The target is a SufE family protein from Bacteroidales.

Target sequence: MSLIDEREAEIIEEFSFSDDWLDIYQLIIDKGNDGAGIDARYKDDSHLIEGCQSKVWVNAEMVDGKVYYQGESNTEIVNGIVSILVYILSGNEPQDILDAKLTFIDKIGLQEHLTPTRSNGMLAMIKQMRLYAMAFAAQQQK

Starting binder sequence: DREDLTQMAEFAADELEARAAKEKDGKKKKIYLEKAKFIRENKNTITEEELKKALEEAGLLIVFKFLMAF

The predicted pose of the binder on its target:
């Protein structure tokens, strides 16, 4: 089981405590409050995710062959979601990130409770995180 | 935008109606149903602030916060 698989399973299990979406929303917010956020130097337009109504910044760097993300949003819910993604994906090789299925999104019901427009915003954030991994994977090949 | 806000209103009204169906406290049930009716009847014209206020008055501000995600 990969580290990504282990962290996804941990998140899915943690979010299984209730069938009440108000409790799920609060846990999402709590995950953001426990997150490390993003260094202020990255809070600029170049790190801002396009396609979101909320402001969310994401940065990635590779250290010793592993990708480490930072992410933060000015809204509590998005801050929670990006923090969960940072937890699941950070500390992994680029190819493992690219192979990740991110099954937790369906299993905890995130897209089910977002409008189509807002769901596309979440997917745009995930796409940008994968693009970082893609760029790092290309660097490793050469 | 107007299409996104109309969809949010539909999601909010659906959530309020689902909660009303499970609610045993008659006063809370009535509030949920009244807010759901208001939101659904005005879904094409409701403003973001009106939607927020309706959900907040039902004790469901966190639902509004989620709908505004991303």
């Amino acid at each position: 089981m990969s580290l990504i698989d282990e962290r996804e399973a941990e998140i899915i299990e943690e979010f299984s405590f209730s069938d009440d979406w108000l409790d799920i929303y609060q846990l999402i917010i709590d995950k953001g409050n426990d997150g490390a956020g993003i260094d202020a130097r990255y809070k600029d337009d170049s790190h801002l995710i396009e396609g979101c109504q909320s402001k969310v910044w994401v940065n990635a760097e590779m250290v010793d062959g592993k990708v480490y993300y930072q992410g933060e949003s000015n809204t509590e819910i998005v801050n929670g979601i990006v923090s969960i993604l940072v937890y699941i994906l950070s500390g992994n090789e680029p190819q493992d990130i690219l192979d990740a299925k991110l099954t937790f999104i369906d299993k905890i019901g995130l897209q089910e409770h977002l409008t189509p427009t807002r769901s596309n915003g979440m997917l745009a954030m995930i796409k940008q995180m994968r693009l970082y991994a893609m760029a790092f994977a290309a660097q490793q090949q050469k | 935008d107007r299409e996104d806000l109309t969809q949010m209103a539909e999601f909010a009204a659906d959530e309020l109606e689902a909660r009303a169906a499970k609610e045993k406290d008659g006063k809370k049930k009535k509030i949920y149903l009244e807010k759901a009716k208001f939101i659904r009847e005005n879904k094409n014209t409701i403003t973001e602030e009106e939607l927020k206020k309706a959900l907040e008055e039902a004790g469901l501000l966190i639902v509004f916060k989620f709908l505004m995600a991303f």

All structures and outcomes here are computed predictions, and none has been tested experimentally.

## Round 1

Substituting F11L, R19Q and M68G into the binder is predicted to be strongly deleterious. In the starting baseline, helix 1 uses F11 against target H113, L114 and T115, and R19 in a salt bridge to target D20. M68, in helix 4, hydrogen-bonds through its backbone to target S54 and R118. Glycine keeps those backbone groups but may loosen the helix. The variant cannot be placed reliably, so the cause is uncertain.

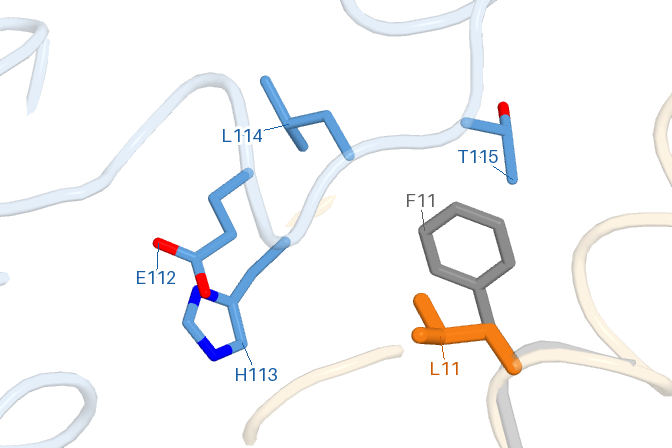
F11L overlaid on the earlier pose near target H113, L114 and T115, with the old side chain gray, the new one orange and target residues blue. Each close-up shows one of several predicted models, with close polar atoms joined by dashes; the text goes by what most predictions agree on, which may be fewer bonds.

## Round 2

D4Y, R19D and I62V together are also predicted to be strongly deleterious, leaving no dependable binding mode. Tyrosine cannot reproduce the salt bridge from binder D4 to target R118, and aspartate at 19 would face the like-charged target D20. Valine shortens I62, which lies against target L22, Y25, Q26 and I29. Any of these could contribute.

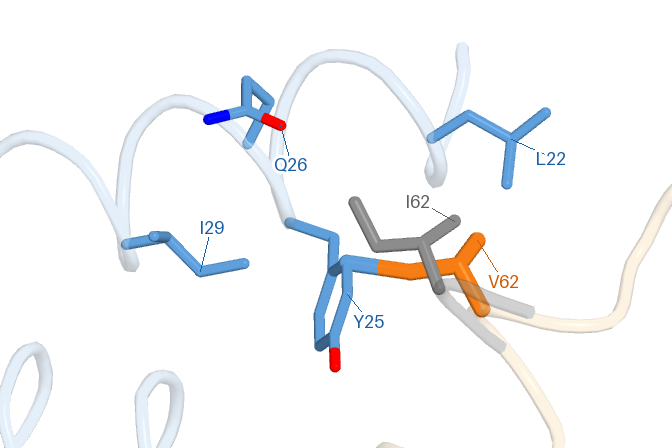
I62V beside target L22, Y25, Q26 and I29.

## Round 3

The prediction for F66S, L67S and F70K is deleterious, with the binder's placement unresolved. Binder F66 contacts target Y25, I77, L110, H113 and L114, while the terminal F70 sits among target residues including V78, I81, M122 and M125. Polar replacements probably suit these largely hydrophobic surfaces poorly. Binder L67 only grazes the target.

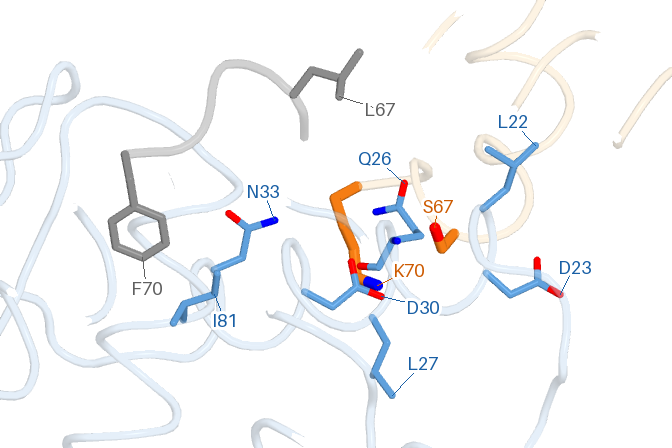
F70K and L67S overlaid on the earlier pose, with target L22, Q26, L27 and I81.

## Round 4

D4E, F11L and F38W are predicted to be beneficial and become the baseline. Binder E4 retains the hydrogen bond to target T115 and the salt bridge to R118, and rests against both. L11 keeps target L114 and T115 but gives up H113. Position 38, in helix 2, makes no persistent contact before or after. Elsewhere, binder V63 gains target Y25, and M68 loses its bond to target S54. No single substitution can be credited, but F11L alone is unlikely to explain round 1.

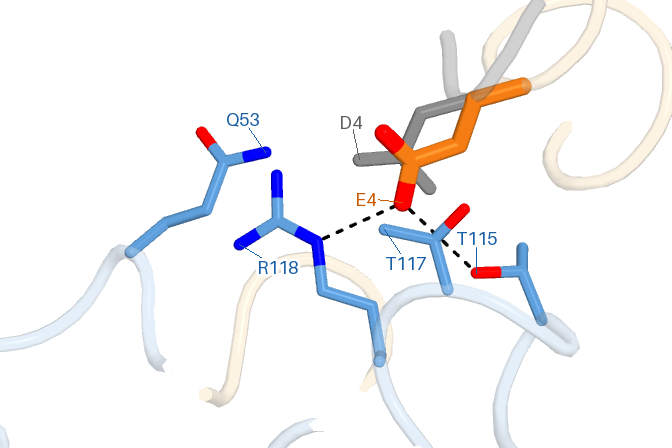
D4E with target Q53, T115, T117 and R118.

## Round 5

R19Q, L60M and A69V come out as neutral in the prediction and are not kept. Binder Q19 trades the salt bridge to target D20 for a hydrogen bond, and M60 touches target L22 as leucine did. V69 keeps target I77, adding V78 and a backbone bond to R118. These gains may be offset by lost packing between binder E4 and target R118, and between binder I62 and target I29.

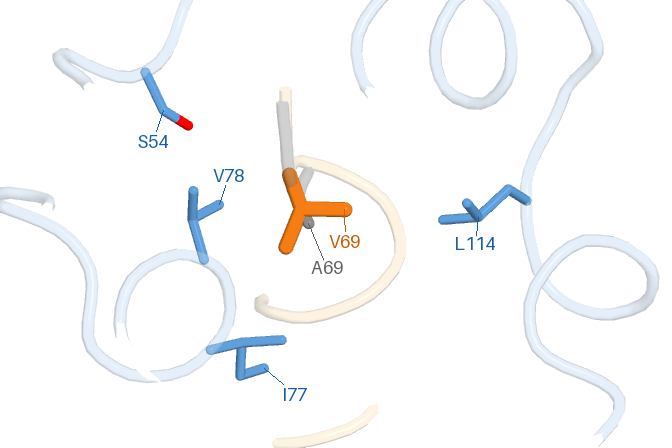
A69V among target S54, I77, V78 and L114.

## Round 6

Combining E4D, L67I and F70M is predicted to be strongly deleterious, and no trustworthy complex emerges. Aspartate already worked at binder position 4, so suspicion falls on the other substitutions. Flexible methionine may fill the hydrophobic F70 site less well than a ring, and β-branched isoleucine is less favorable than leucine in a helix.

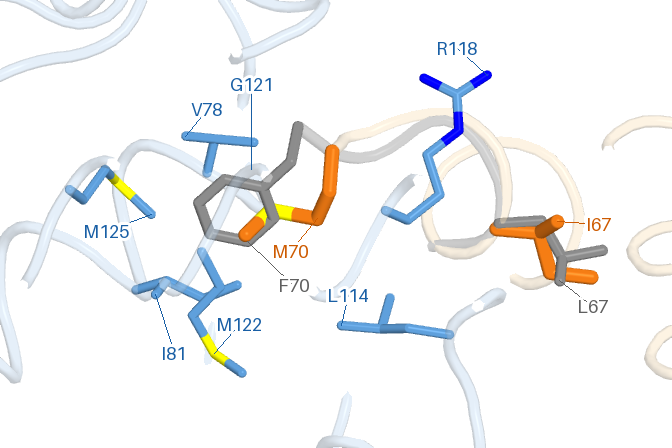
F70M and L67I with target V78, I81, M122 and M125.

## Round 7

L11I, K22E and L67V are predicted to be deleterious. Binder I11 keeps target T115 but loses L114, suggesting that side-chain shape matters here. E22 gives up lysine's faint contact with target D19 and D20, which would tend to repel it. V67 skims target H113 and R118 as before, while binder E4 stops packing against target R118.

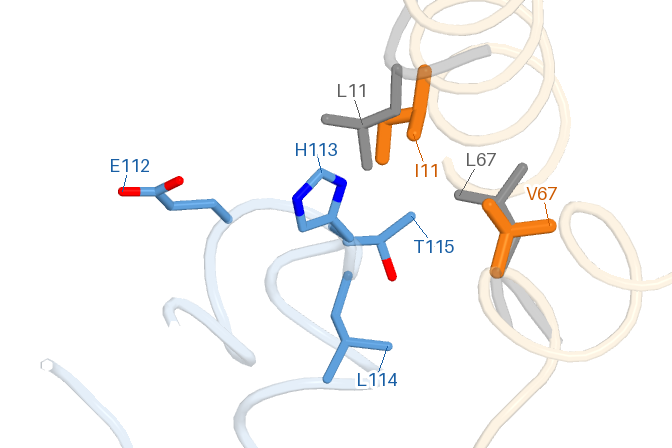
L11I and L67V near target H113, L114 and T115.

## Round 8

With D14K, R19Q and L61G, the predicted effect is strongly beneficial, and all three enter the baseline. Binder Q19 again replaces the salt bridge to target D20 with a hydrogen bond and stays against L22. Binder positions 14 and 61 have no lasting target contact in either form. The contacts do not explain the gain, particularly as R19Q was also part of the neutral round 5.

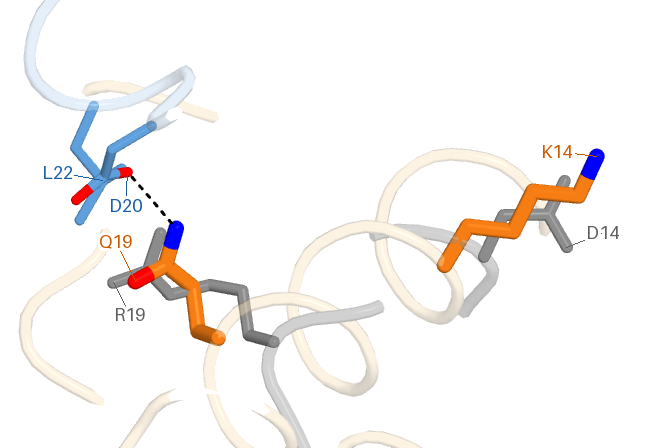
R19Q and D14K with target D20 and L22.

## Round 9

E15K, L60K and F70W are predicted to be strongly deleterious, without a credible pose. Binder E15 only brushes target W21, Y25 and H113. Lysine at 60 puts a charge where leucine met target L22, and tryptophan may be too bulky for the space F70 occupies between target V78, I81 and M122.

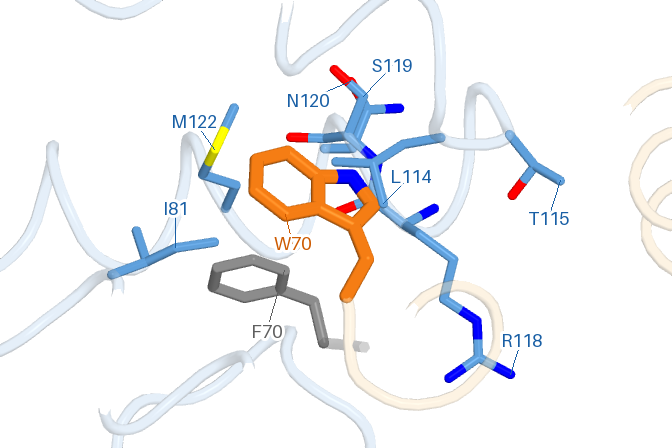
F70W overlaid on the earlier pose near target I81, L114, R118 and M122.

## Round 10

A strongly deleterious result is likewise predicted for L11Q, L60M and F70W, with the docking uncertain. Glutamine brings a polar amide to where binder L11 met target L114. L60M appeared tolerated in round 5, which points toward L11Q or the recurring F70W.

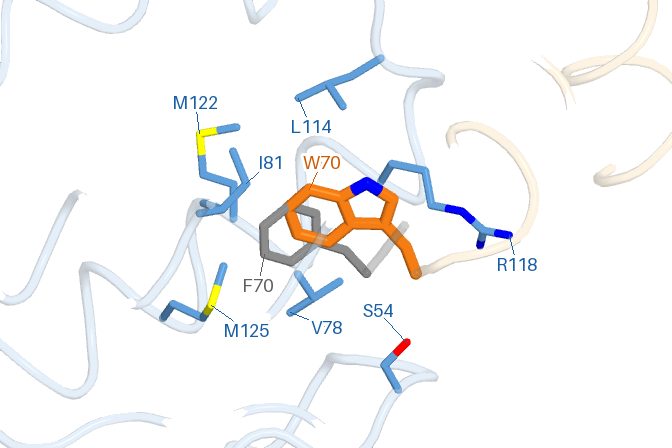
F70W among target V78, I81, M122 and M125.

## Round 11

E4D and V63Q are predicted to be beneficial, and the baseline takes both. The restored binder D4 keeps the hydrogen bond to target T115 and the salt bridge to R118. Q63 lies against target Y25, as valine did. Binder K22 now forms a salt bridge with target D20, and F66 reaches target I28. Glutamine suits helices better than valine and might help seat helix 4, though its effect is not isolated.

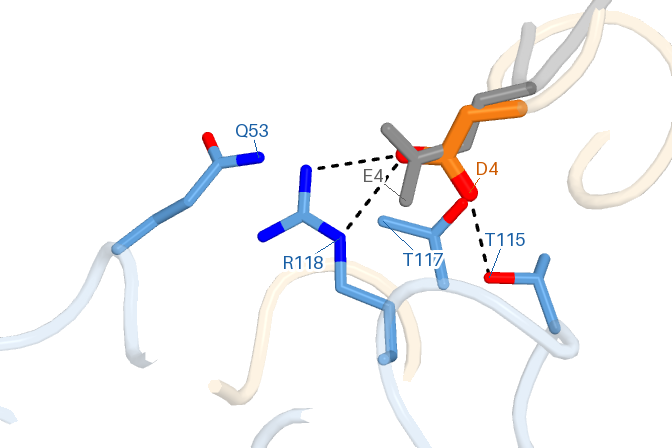
E4D beside target T115, T117 and R118.

## Round 12

The pair D4Y and L67Y is predicted to be strongly deleterious and yields no reliable complex. As in round 2, tyrosine removes the binder carboxylate that pairs with target R118. A bulky ring at 67, where leucine scarcely meets target H113 and R118, could add crowding.

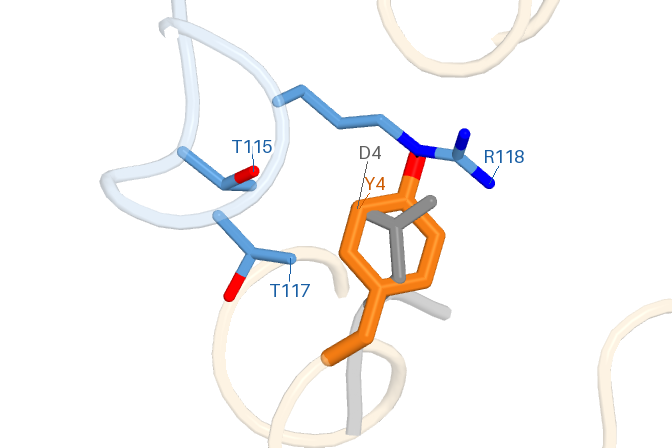
D4Y beside target T115, T117 and R118.

## Round 13

For D4H, Q7L and K22Y, the prediction is strongly deleterious, with no convincing placement. The binder gives up the charges that paired D4 with target R118 and K22 with target D20, plausibly weakening the hold of helix 1. Leucine also replaces the polar Q7 beside target T115 and P116.

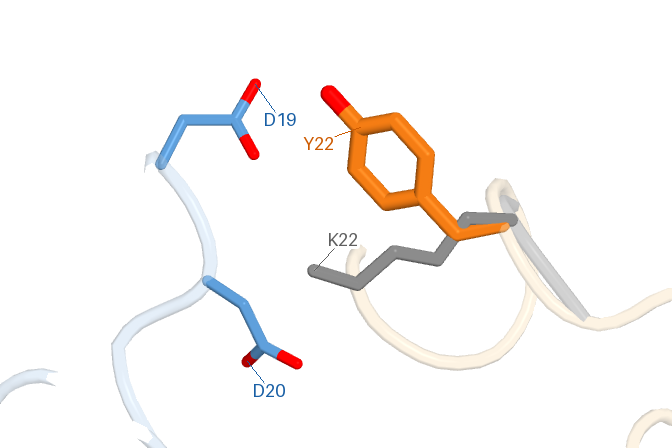
K22Y overlaid on the earlier pose near target D19 and D20.

## Round 14

Q19E, Q63S and F66Y are predicted to be strongly deleterious, and the binding mode is undefined. Binder E19 would set an acid against target D20, echoing round 2. Serine offers target Y25 less surface than glutamine, and Y66 adds a hydroxyl near the hydrophobic target I28, I77 and L110.

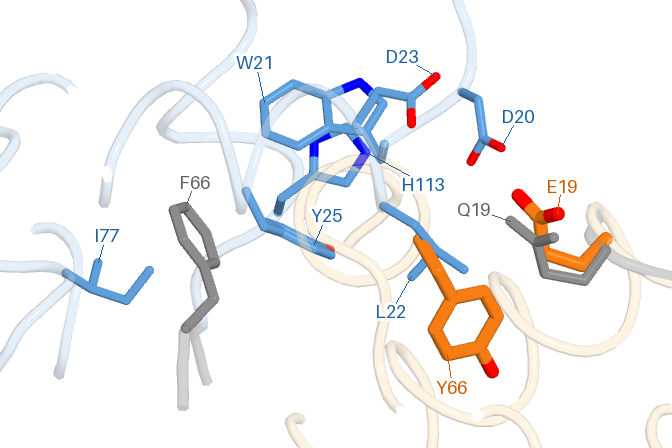
F66Y and Q19E overlaid on the earlier pose with target D20, L22, Y25 and I77.

## Round 15

Introducing K65N, A69V and F70W is predicted to be strongly deleterious, again without a dependable pose. Asparagine cannot maintain the salt bridge from binder K65 to target E76. A69V was accommodated in round 5, whereas every variant carrying F70W has fared badly, although always alongside other substitutions.

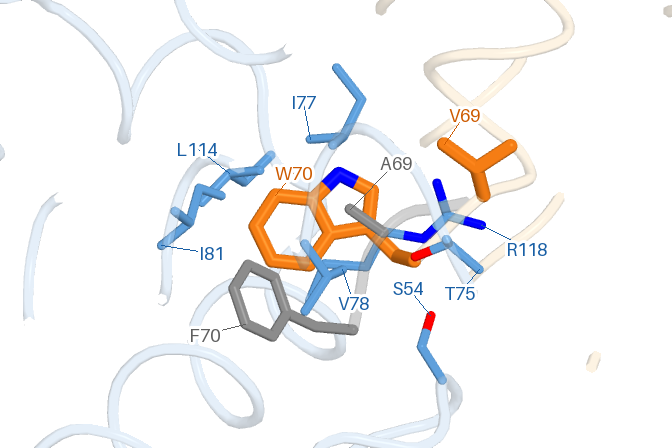
F70W and A69V with target I77, V78, I81 and L114.

## Round 16

Q7R and E15K are predicted to be strongly deleterious. Binder R7 keeps target T115 but loses P116. K15 removes an acid close to target D20, contacts target W21 and H113, and hydrogen-bonds to the latter. Binder L60 and Q63 also gain target W21, but Q19 loses target D20 and L22. The new contacts apparently fail to compensate for those lost.

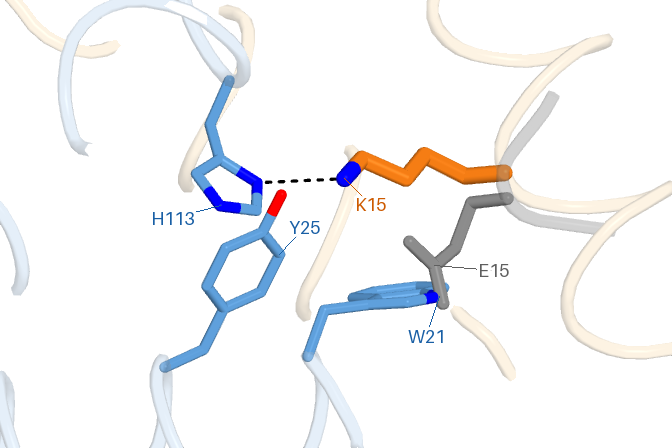
E15K beside target W21, Y25 and H113.

## Round 17

K22N, Q63E and M68S carry a strongly deleterious prediction, with no well-defined complex. Binder N22 cannot form the salt bridge to target D20, and E63 places a charge by target Y25. Serine could keep the backbone bond from binder M68 to target R118, but may destabilize the end of helix 4.

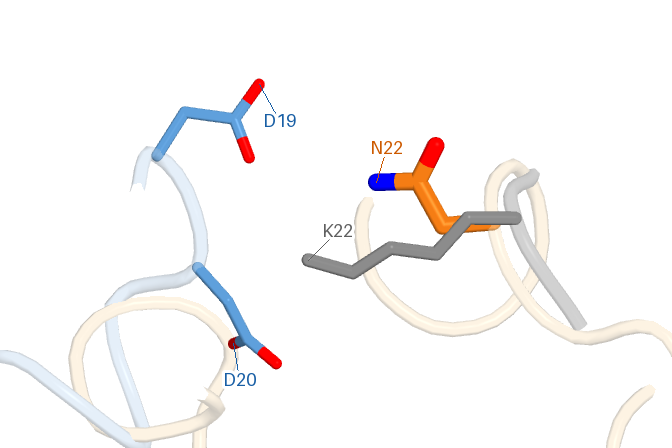
K22N overlaid on the earlier pose near target D19 and D20.

## What the predictions favor

The best design is the round 11 baseline, carrying F11L, D14K, R19Q, F38W, L61G and V63Q. It is predicted to be a large improvement on the start, with a confidently modelled interface.

Final binder sequence: DREDLTQMAELAAKELEAQAAKEKDGKKKKIYLEKAKWIRENKNTITEEELKKALEEAGLGIQFKFLMAF

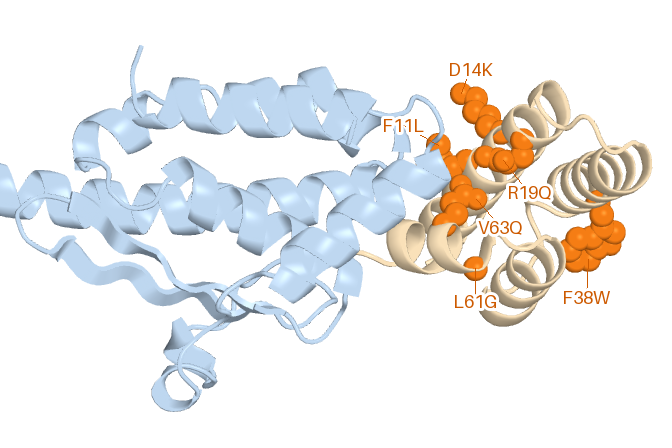
The final complex, with the target pale blue, the binder pale orange and side chains that differ from the start as orange spheres.

Substitutions always came in groups, so individual preferences are inferences. The predictions favor phenylalanine at binder positions 66 and 70, covering hydrophobic target surfaces around Y25, I77 and L114, and around V78, I81, M122 and M125. The backbone of F70 also bonds to target Q53 and S54. Nearby, the favored design has binder L60 against target L22, I62 and Q63 against target Y25, and K65 paired with target E76.

Along binder helix 1, the predictions favor an acid at 4 for target R118, glutamine at 7 and leucine at 11 beside target T115, and glutamine at 19 with lysine at 22 for target D20. They argue against acids at 19 or 22, rings at 4, lysine at 15, small residues at 68, and replacing L67, F66 or F70, even with similar side chains.